Designing a minibinder against PhoB

The starting design is an 84-residue helical minibinder with no reliably modelled position on its target, the phosphate regulon transcriptional regulatory protein PhoB from Eubacteriales.

Starting binder: QGAFVAMIKGKTPSETVQIGDDFIAEMLKRDDGERILRRAIRDRRRWAEDNNLSDEMLDALAIFNARADAAIRILEERKAAAQQ

Target, possibly a single domain: MWGNPSVNEYREFELKNVHIYCGSQSVEVSGNEIALTRLEYQFLVYLAEHENKAISREELLNEIWQIEYPIETRATDDTVKRLRKKLKEAQAQIQIETIRGFGFIIKKNKA

Every structure and change in binding here is computed, and none is confirmed by measurement. Each trial makes substitutions in the baseline, the best binder so far.

1. Is D55L/L58F/R67Q predicted to strengthen or weaken binding? To weaken it. Helix 4 loses two charges and gains hydrophobic bulk, but neither version settles on the target, so contacts cannot explain the result.

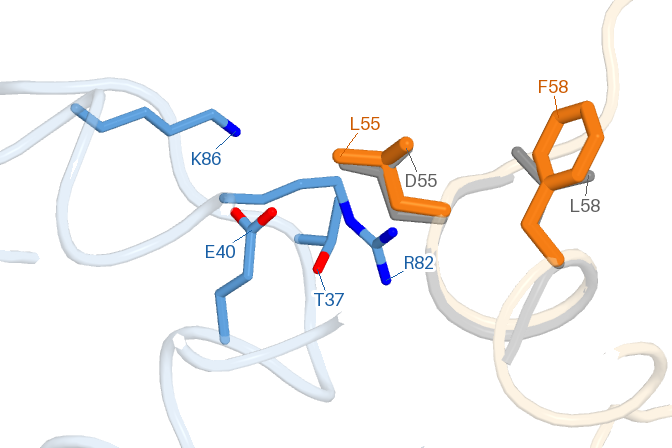
D55L/L58F near target Thr37, Glu40, Arg82 and Lys86, with the old binder overlaid on the new pose, old side chains gray, new ones orange and target residues blue. Each close-up shows one of several predicted models, with close polar atoms joined by dashes; the discussion ignores those that don't recur across predictions.

2. Were the binder to carry L58Y/A66V/D69Y, how would it fare? Likely worse than the baseline. Two aromatic rings and a branched valine enlarge the surface of helix 4, yet there is still no dependable interface to interpret.

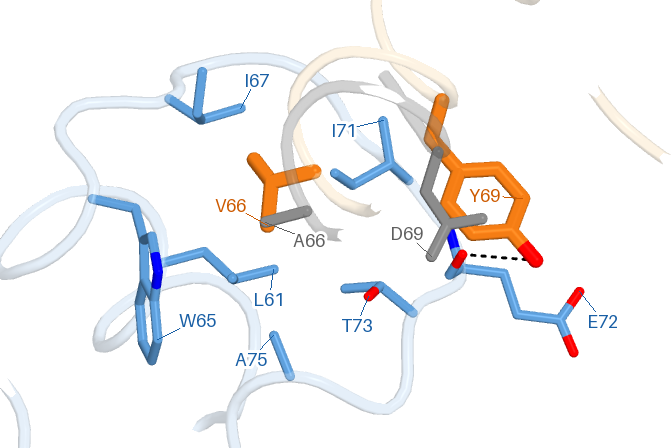
A66V/D69Y near target Trp65, Ile67, Glu72 and Thr73.

3. Is predicted binding preserved, improved or reduced following R45K/L58I? Reduced. The substitutions keep a positive charge in helix 3 and a hydrophobic side chain in helix 4. Placement remains uncertain, leaving the loss unexplained, and the starting design stays the baseline.

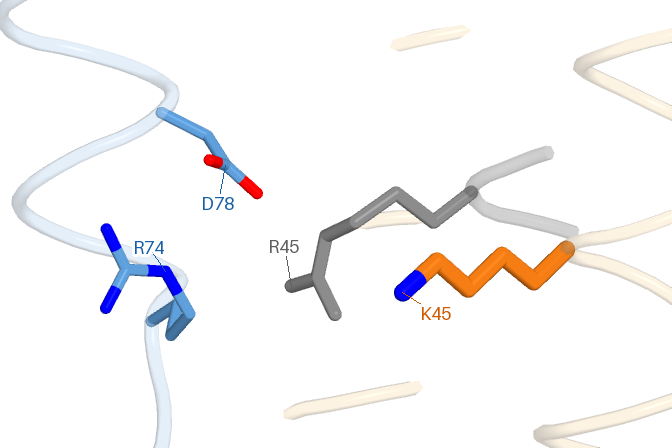
R45K near target Arg74 and Asp78.

4. Is the L58H/N65D variant expected to be a stronger or weaker binder than the baseline? Far stronger, and it becomes the baseline. The binder now takes a defined position, with His58 in helix 4 resting against target Arg82. Its Asp65 lies near target Asp78, a pairing of negative charges that would ordinarily be unfavorable. The histidine contact is the easier explanation, but the substitutions arrive together, so neither can take sole credit.

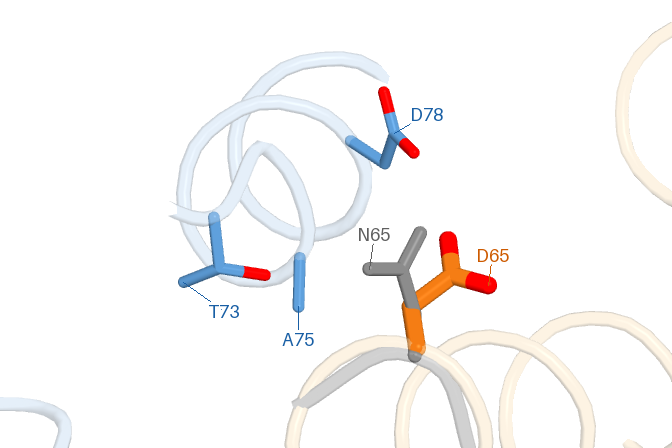
N65D near target Thr73, Ala75 and Asp78.

5. Does D59A/D69N/R73Y strengthen or weaken predicted binding? It weakens it greatly, and the defined pose is lost. In the baseline, binder Asp59 hydrogen-bonds to target Thr37 and the Leu39 backbone, and forms a salt bridge with Arg82. Further along helix 4, Asp69 and Arg73 hydrogen-bond to a target loop, at Thr73 and the Pro70 backbone respectively. Disturbing any of these could matter.

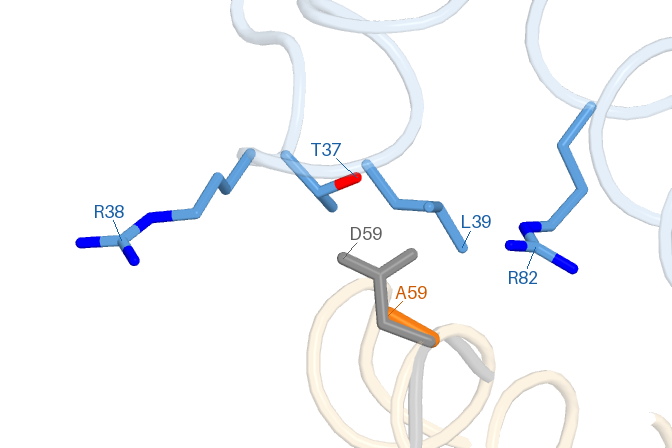
D59A, overlaid on the earlier pose, near target Thr37, Leu39 and Arg82.

6. How would the binder fare with D59S alone? Likely far worse than the baseline, with no reliable placement. Serine can hydrogen-bond, but it is shorter than aspartate and uncharged. The carboxylate apparently anchors the binder by linking target Thr37, Leu39 and Arg82, which seems to outweigh its closeness to the target's negative Glu40.

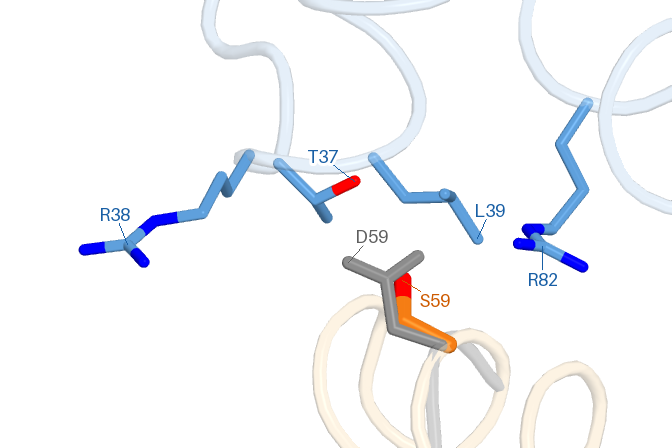
D59S, overlaid on the earlier pose, near target Thr37, Leu39 and Arg82.

7. Is modelled binding preserved, improved or reduced following D55E/A66Y? Sharply reduced, and the binder's position becomes uncertain. Binder Asp55 pairs with target Lys86 near Glu40, and glutamate keeps that charge on a longer arm. Binder Ala66 fits against target Trp65, where tyrosine may be too large, although this trial cannot separate the two effects.

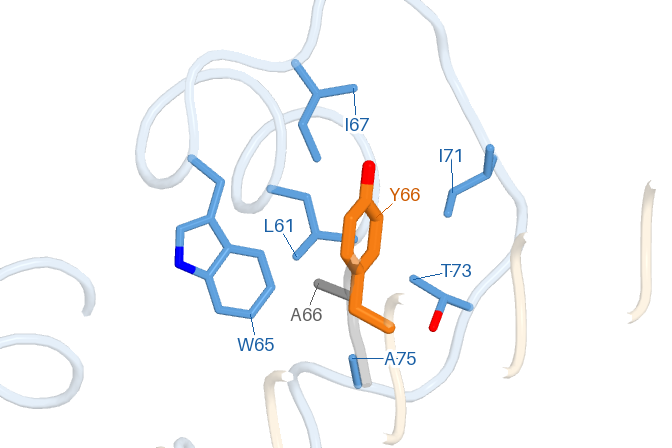
A66Y near target Leu61, Trp65, Ile67 and Ile71.

8. Is the R45N/D59Q/R73Q variant a stronger or weaker binder? Much weaker, by prediction, with no settled pose. The binder gives up the charges behind its salt bridges from Arg45 to target Asp78 and from Asp59 to target Arg82, along with the arginine that reaches target Pro70. Given trial 6, losing Asp59 may be sufficient.

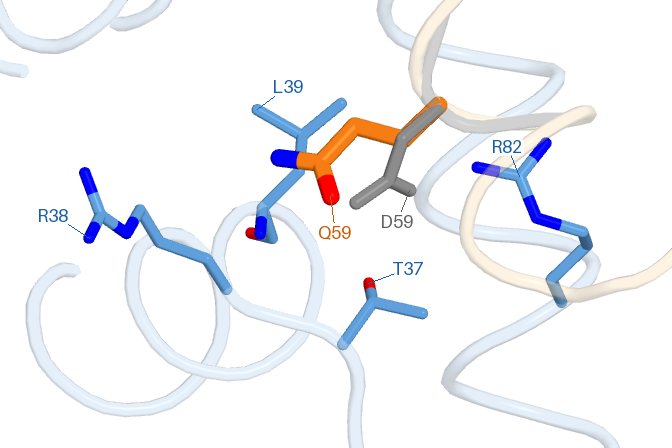
D59Q, overlaid on the earlier pose, near target Thr37, Leu39 and Arg82.

9. Is D55S predicted to strengthen or weaken binding? To strengthen it, and the substitution is carried forward. Serine trades the salt bridge with target Lys86 for a hydrogen bond and removes a negative charge beside target Glu40. Binder Glu56 also comes to rest against target Thr37. A neutral polar group plausibly suits a spot flanked by both charges.

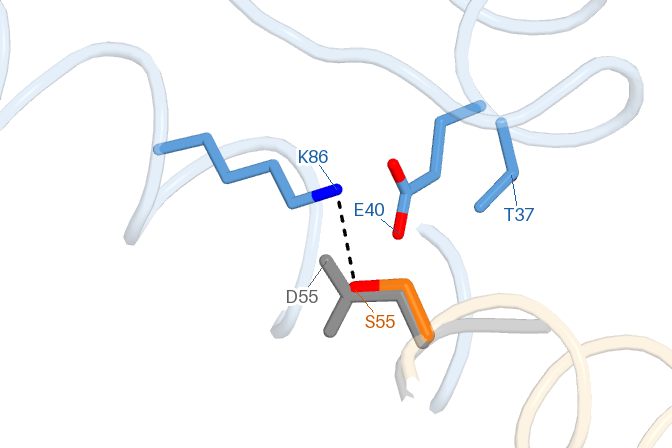
D55S near target Thr37, Glu40 and Lys86.

10. Were the binder to carry A6D, how would it compare? Likely on par with the baseline, which is kept. Position 6 lies in binder helix 1, and neither alanine nor aspartate makes a lasting target contact there, so the added charge presumably has little to act on.

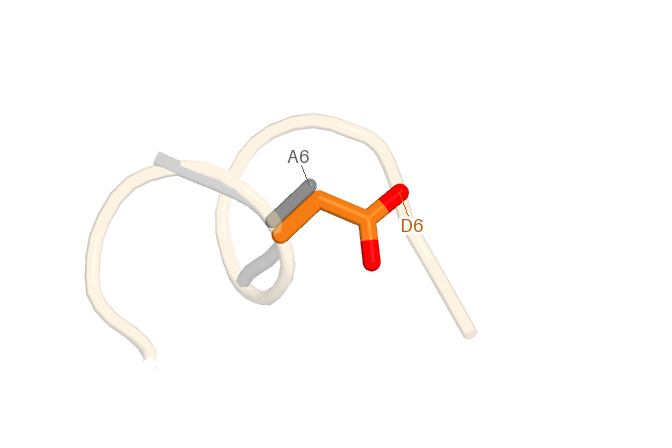
A6D, with no target residue close enough to draw.

11. Does A62R/A66V/R73K preserve, improve or reduce predicted binding? It reduces it greatly, leaving no clear pose. Binder Ala62 lightly brushes target Leu39, Trp65, Ala75, Thr79 and Arg82, so arginine could bring both crowding and repulsion. Valine adds bulk against target Trp65, and lysine may not reproduce the contacts of binder Arg73 with target Tyr69, Pro70 and Ile71.

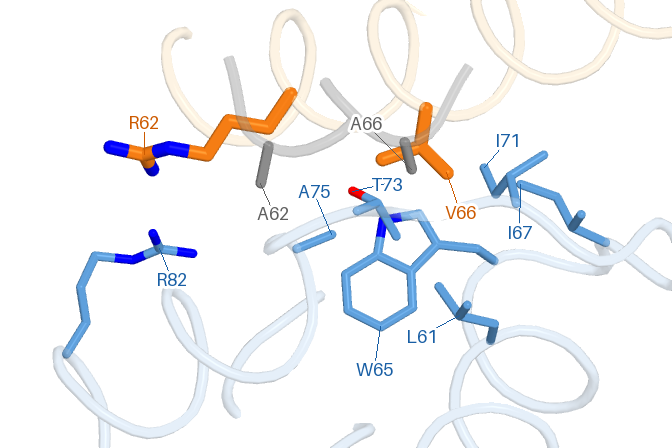
A62R/A66V near target Trp65, Ile67, Ala75 and Arg82.

12. Is the R45E variant expected to bind more strongly or more weakly than the baseline? More weakly. Arg45, in binder helix 3, lies against the like-charged target Arg74 while forming a salt bridge with target Asp78. Glutamate bridges to Arg74 instead. Although that removes an apparent repulsion, the original packing and pairing seem to be worth more.

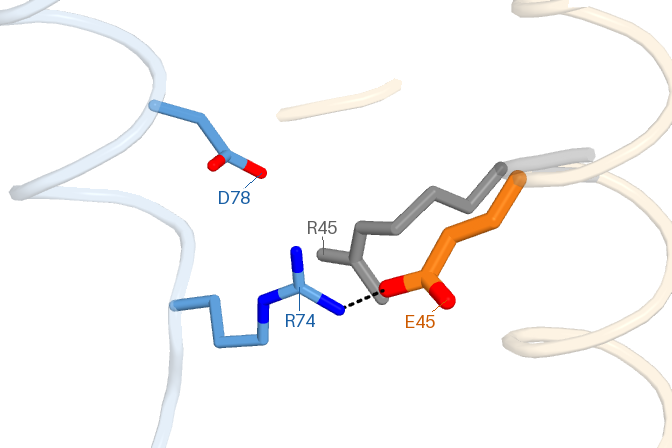
R45E near target Arg74 and Asp78.

13. Does A66H/R73Y strengthen or weaken computed binding? It weakens it severely, and the binder can no longer be placed with confidence. One ring replaces the methyl group against target Trp65, and another replaces the flexible hydrogen-bond donor to the target's Pro70 backbone. Either could spoil the fit.

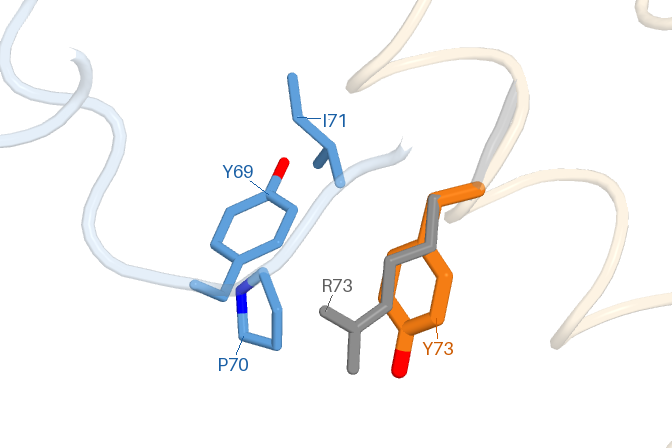
R73Y, overlaid on the earlier pose, near target Tyr69, Pro70 and Ile71.

14. How would a binder carrying A62P/D69Y fare? Likely far worse than the baseline, with its pose unresolved. Proline lacks the backbone hydrogen a helix needs and may distort helix 4 in the middle of the interface. Tyrosine also replaces a compact aspartate that lies against target Glu72 and hydrogen-bonds to Thr73.

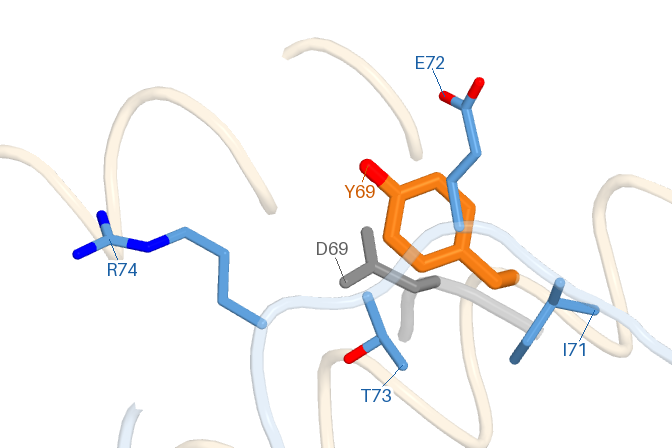
D69Y near target Ile71, Glu72, Thr73 and Arg74.

15. Is predicted binding preserved, improved or reduced after S55Q/E56R/I74V? Much reduced, and no dependable interface remains. Glutamine lengthens the side chain that hydrogen-bonds to target Lys86, arginine reverses the charge beside target Thr37, and valine trims one that only grazes target Tyr69. Their separate costs are unknown.

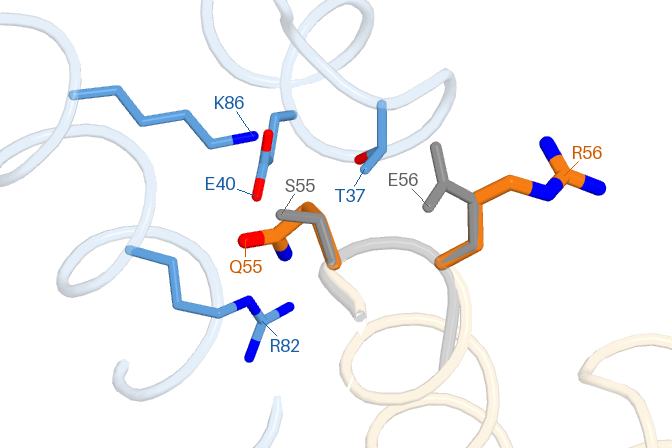
S55Q/E56R, overlaid on the earlier pose, near target Thr37, Glu40, Arg82 and Lys86.

16. Is the D59N/A70L variant a stronger or weaker binder? Far weaker in the model, with uncertain placement. Asparagine keeps roughly the shape of aspartate but cannot form the salt bridge to target Arg82. That suggests the charge matters, though leucine may also crowd target Tyr69 and Ile71, where binder Ala70 sits.

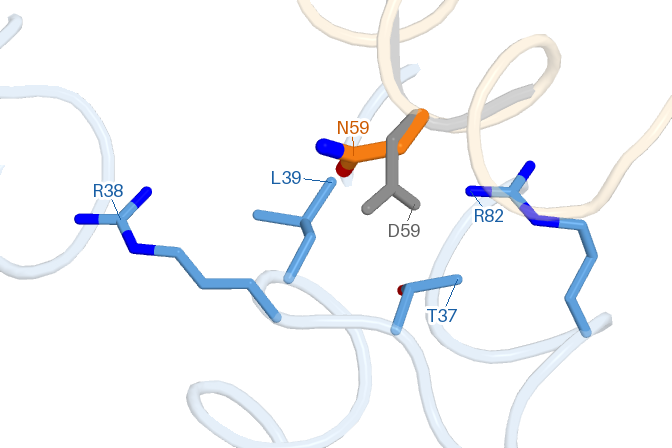
D59N, overlaid on the earlier pose, near target Thr37, Leu39 and Arg82.

17. Is D69G/E77D/K79R predicted to strengthen or weaken binding? To strengthen it, and all three join the baseline. Binder Gly69 gives up the hydrogen bond to target Thr73 and only skims Ile71 and Glu72, while binder Ala70 shifts from target Ile71 to Ile67. Binder positions 77 and 79 make no persistent contact before or after. Removing an acid near target Glu72 may help the helix settle against the loop, but no trial isolates that effect.

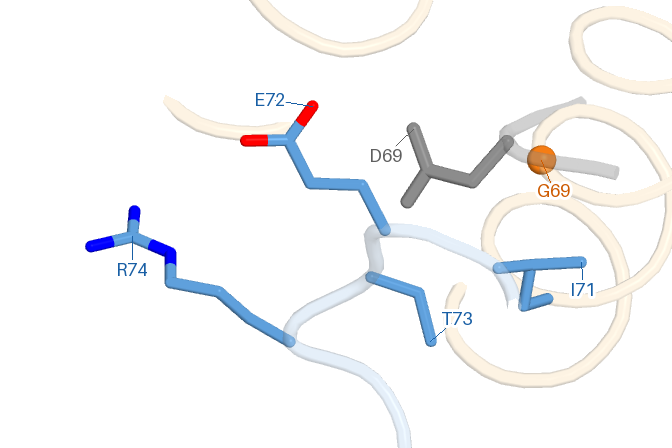
D69G near target Ile71, Glu72, Thr73 and Arg74.

18. Were the binder to carry S55D/H58D, how would it fare? Likely far worse than the baseline, although it keeps a defined pose. Binder Asp55 regains both the salt bridge with target Lys86 and the like-charge encounter with Glu40. Binder Asp58 lies against target Arg82, as histidine does, without forming a salt bridge. Undoing trial 9 probably explains part of the loss, and clustering acids beside binder Asp59 may add to it.

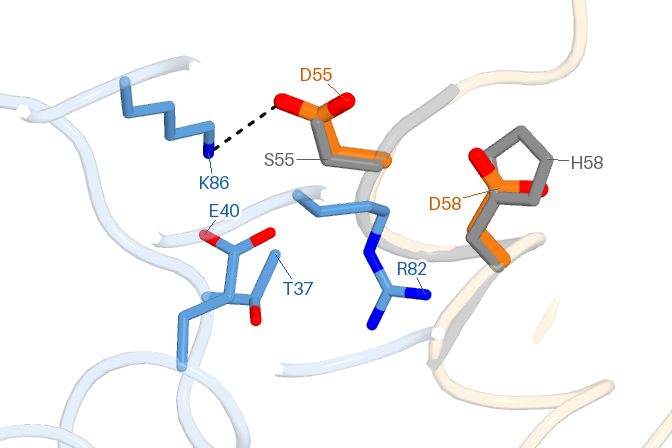
S55D/H58D near target Thr37, Glu40, Arg82 and Lys86.

The best design comes from trial 17. It carries D55S/L58H/N65D/D69G/E77D/K79R and is predicted to bind far better than the start.

Final binder: QGAFVAMIKGKTPSETVQIGDDFIAEMLKRDDGERILRRAIRDRRRWAEDNNLSSEMHDALAIFDARAGAAIRILEDRRAAAQQ

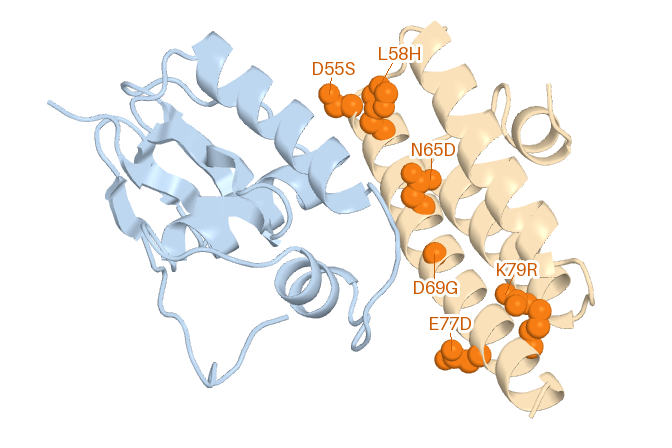
The final complex, with the target pale blue, the binder pale orange and side chains that differ from the start as orange spheres.

What, then, does this target want? The predictions favor an interface carried by binder helix 4, with Asp59 linking target Thr37, Leu39 and Arg82. Nearby, they favor a small neutral hydrogen-bonding residue, Ser55, facing target Lys86, and binder His58 against target Arg82, a gain seen together with binder Asp65. From helix 3, Arg44 and Arg45 supply positive charge to target Asp78.

Further along helix 4, the favored side chains are mostly small: Ala62, Ala66 (which joins binder Ile63 against target Trp65), and Gly69 and Ala70 beside the target loop. The binder's long Arg73 reaches that loop at Tyr69 and the Pro70 backbone.

On the binder, the predictions argue most directly against replacing Asp59, reversing the charge at 45 or keeping an acid at 55. They also discourage bulk at 62, 66 and 70, proline within helix 4 and replacing Arg73, though that evidence comes only from combined substitutions.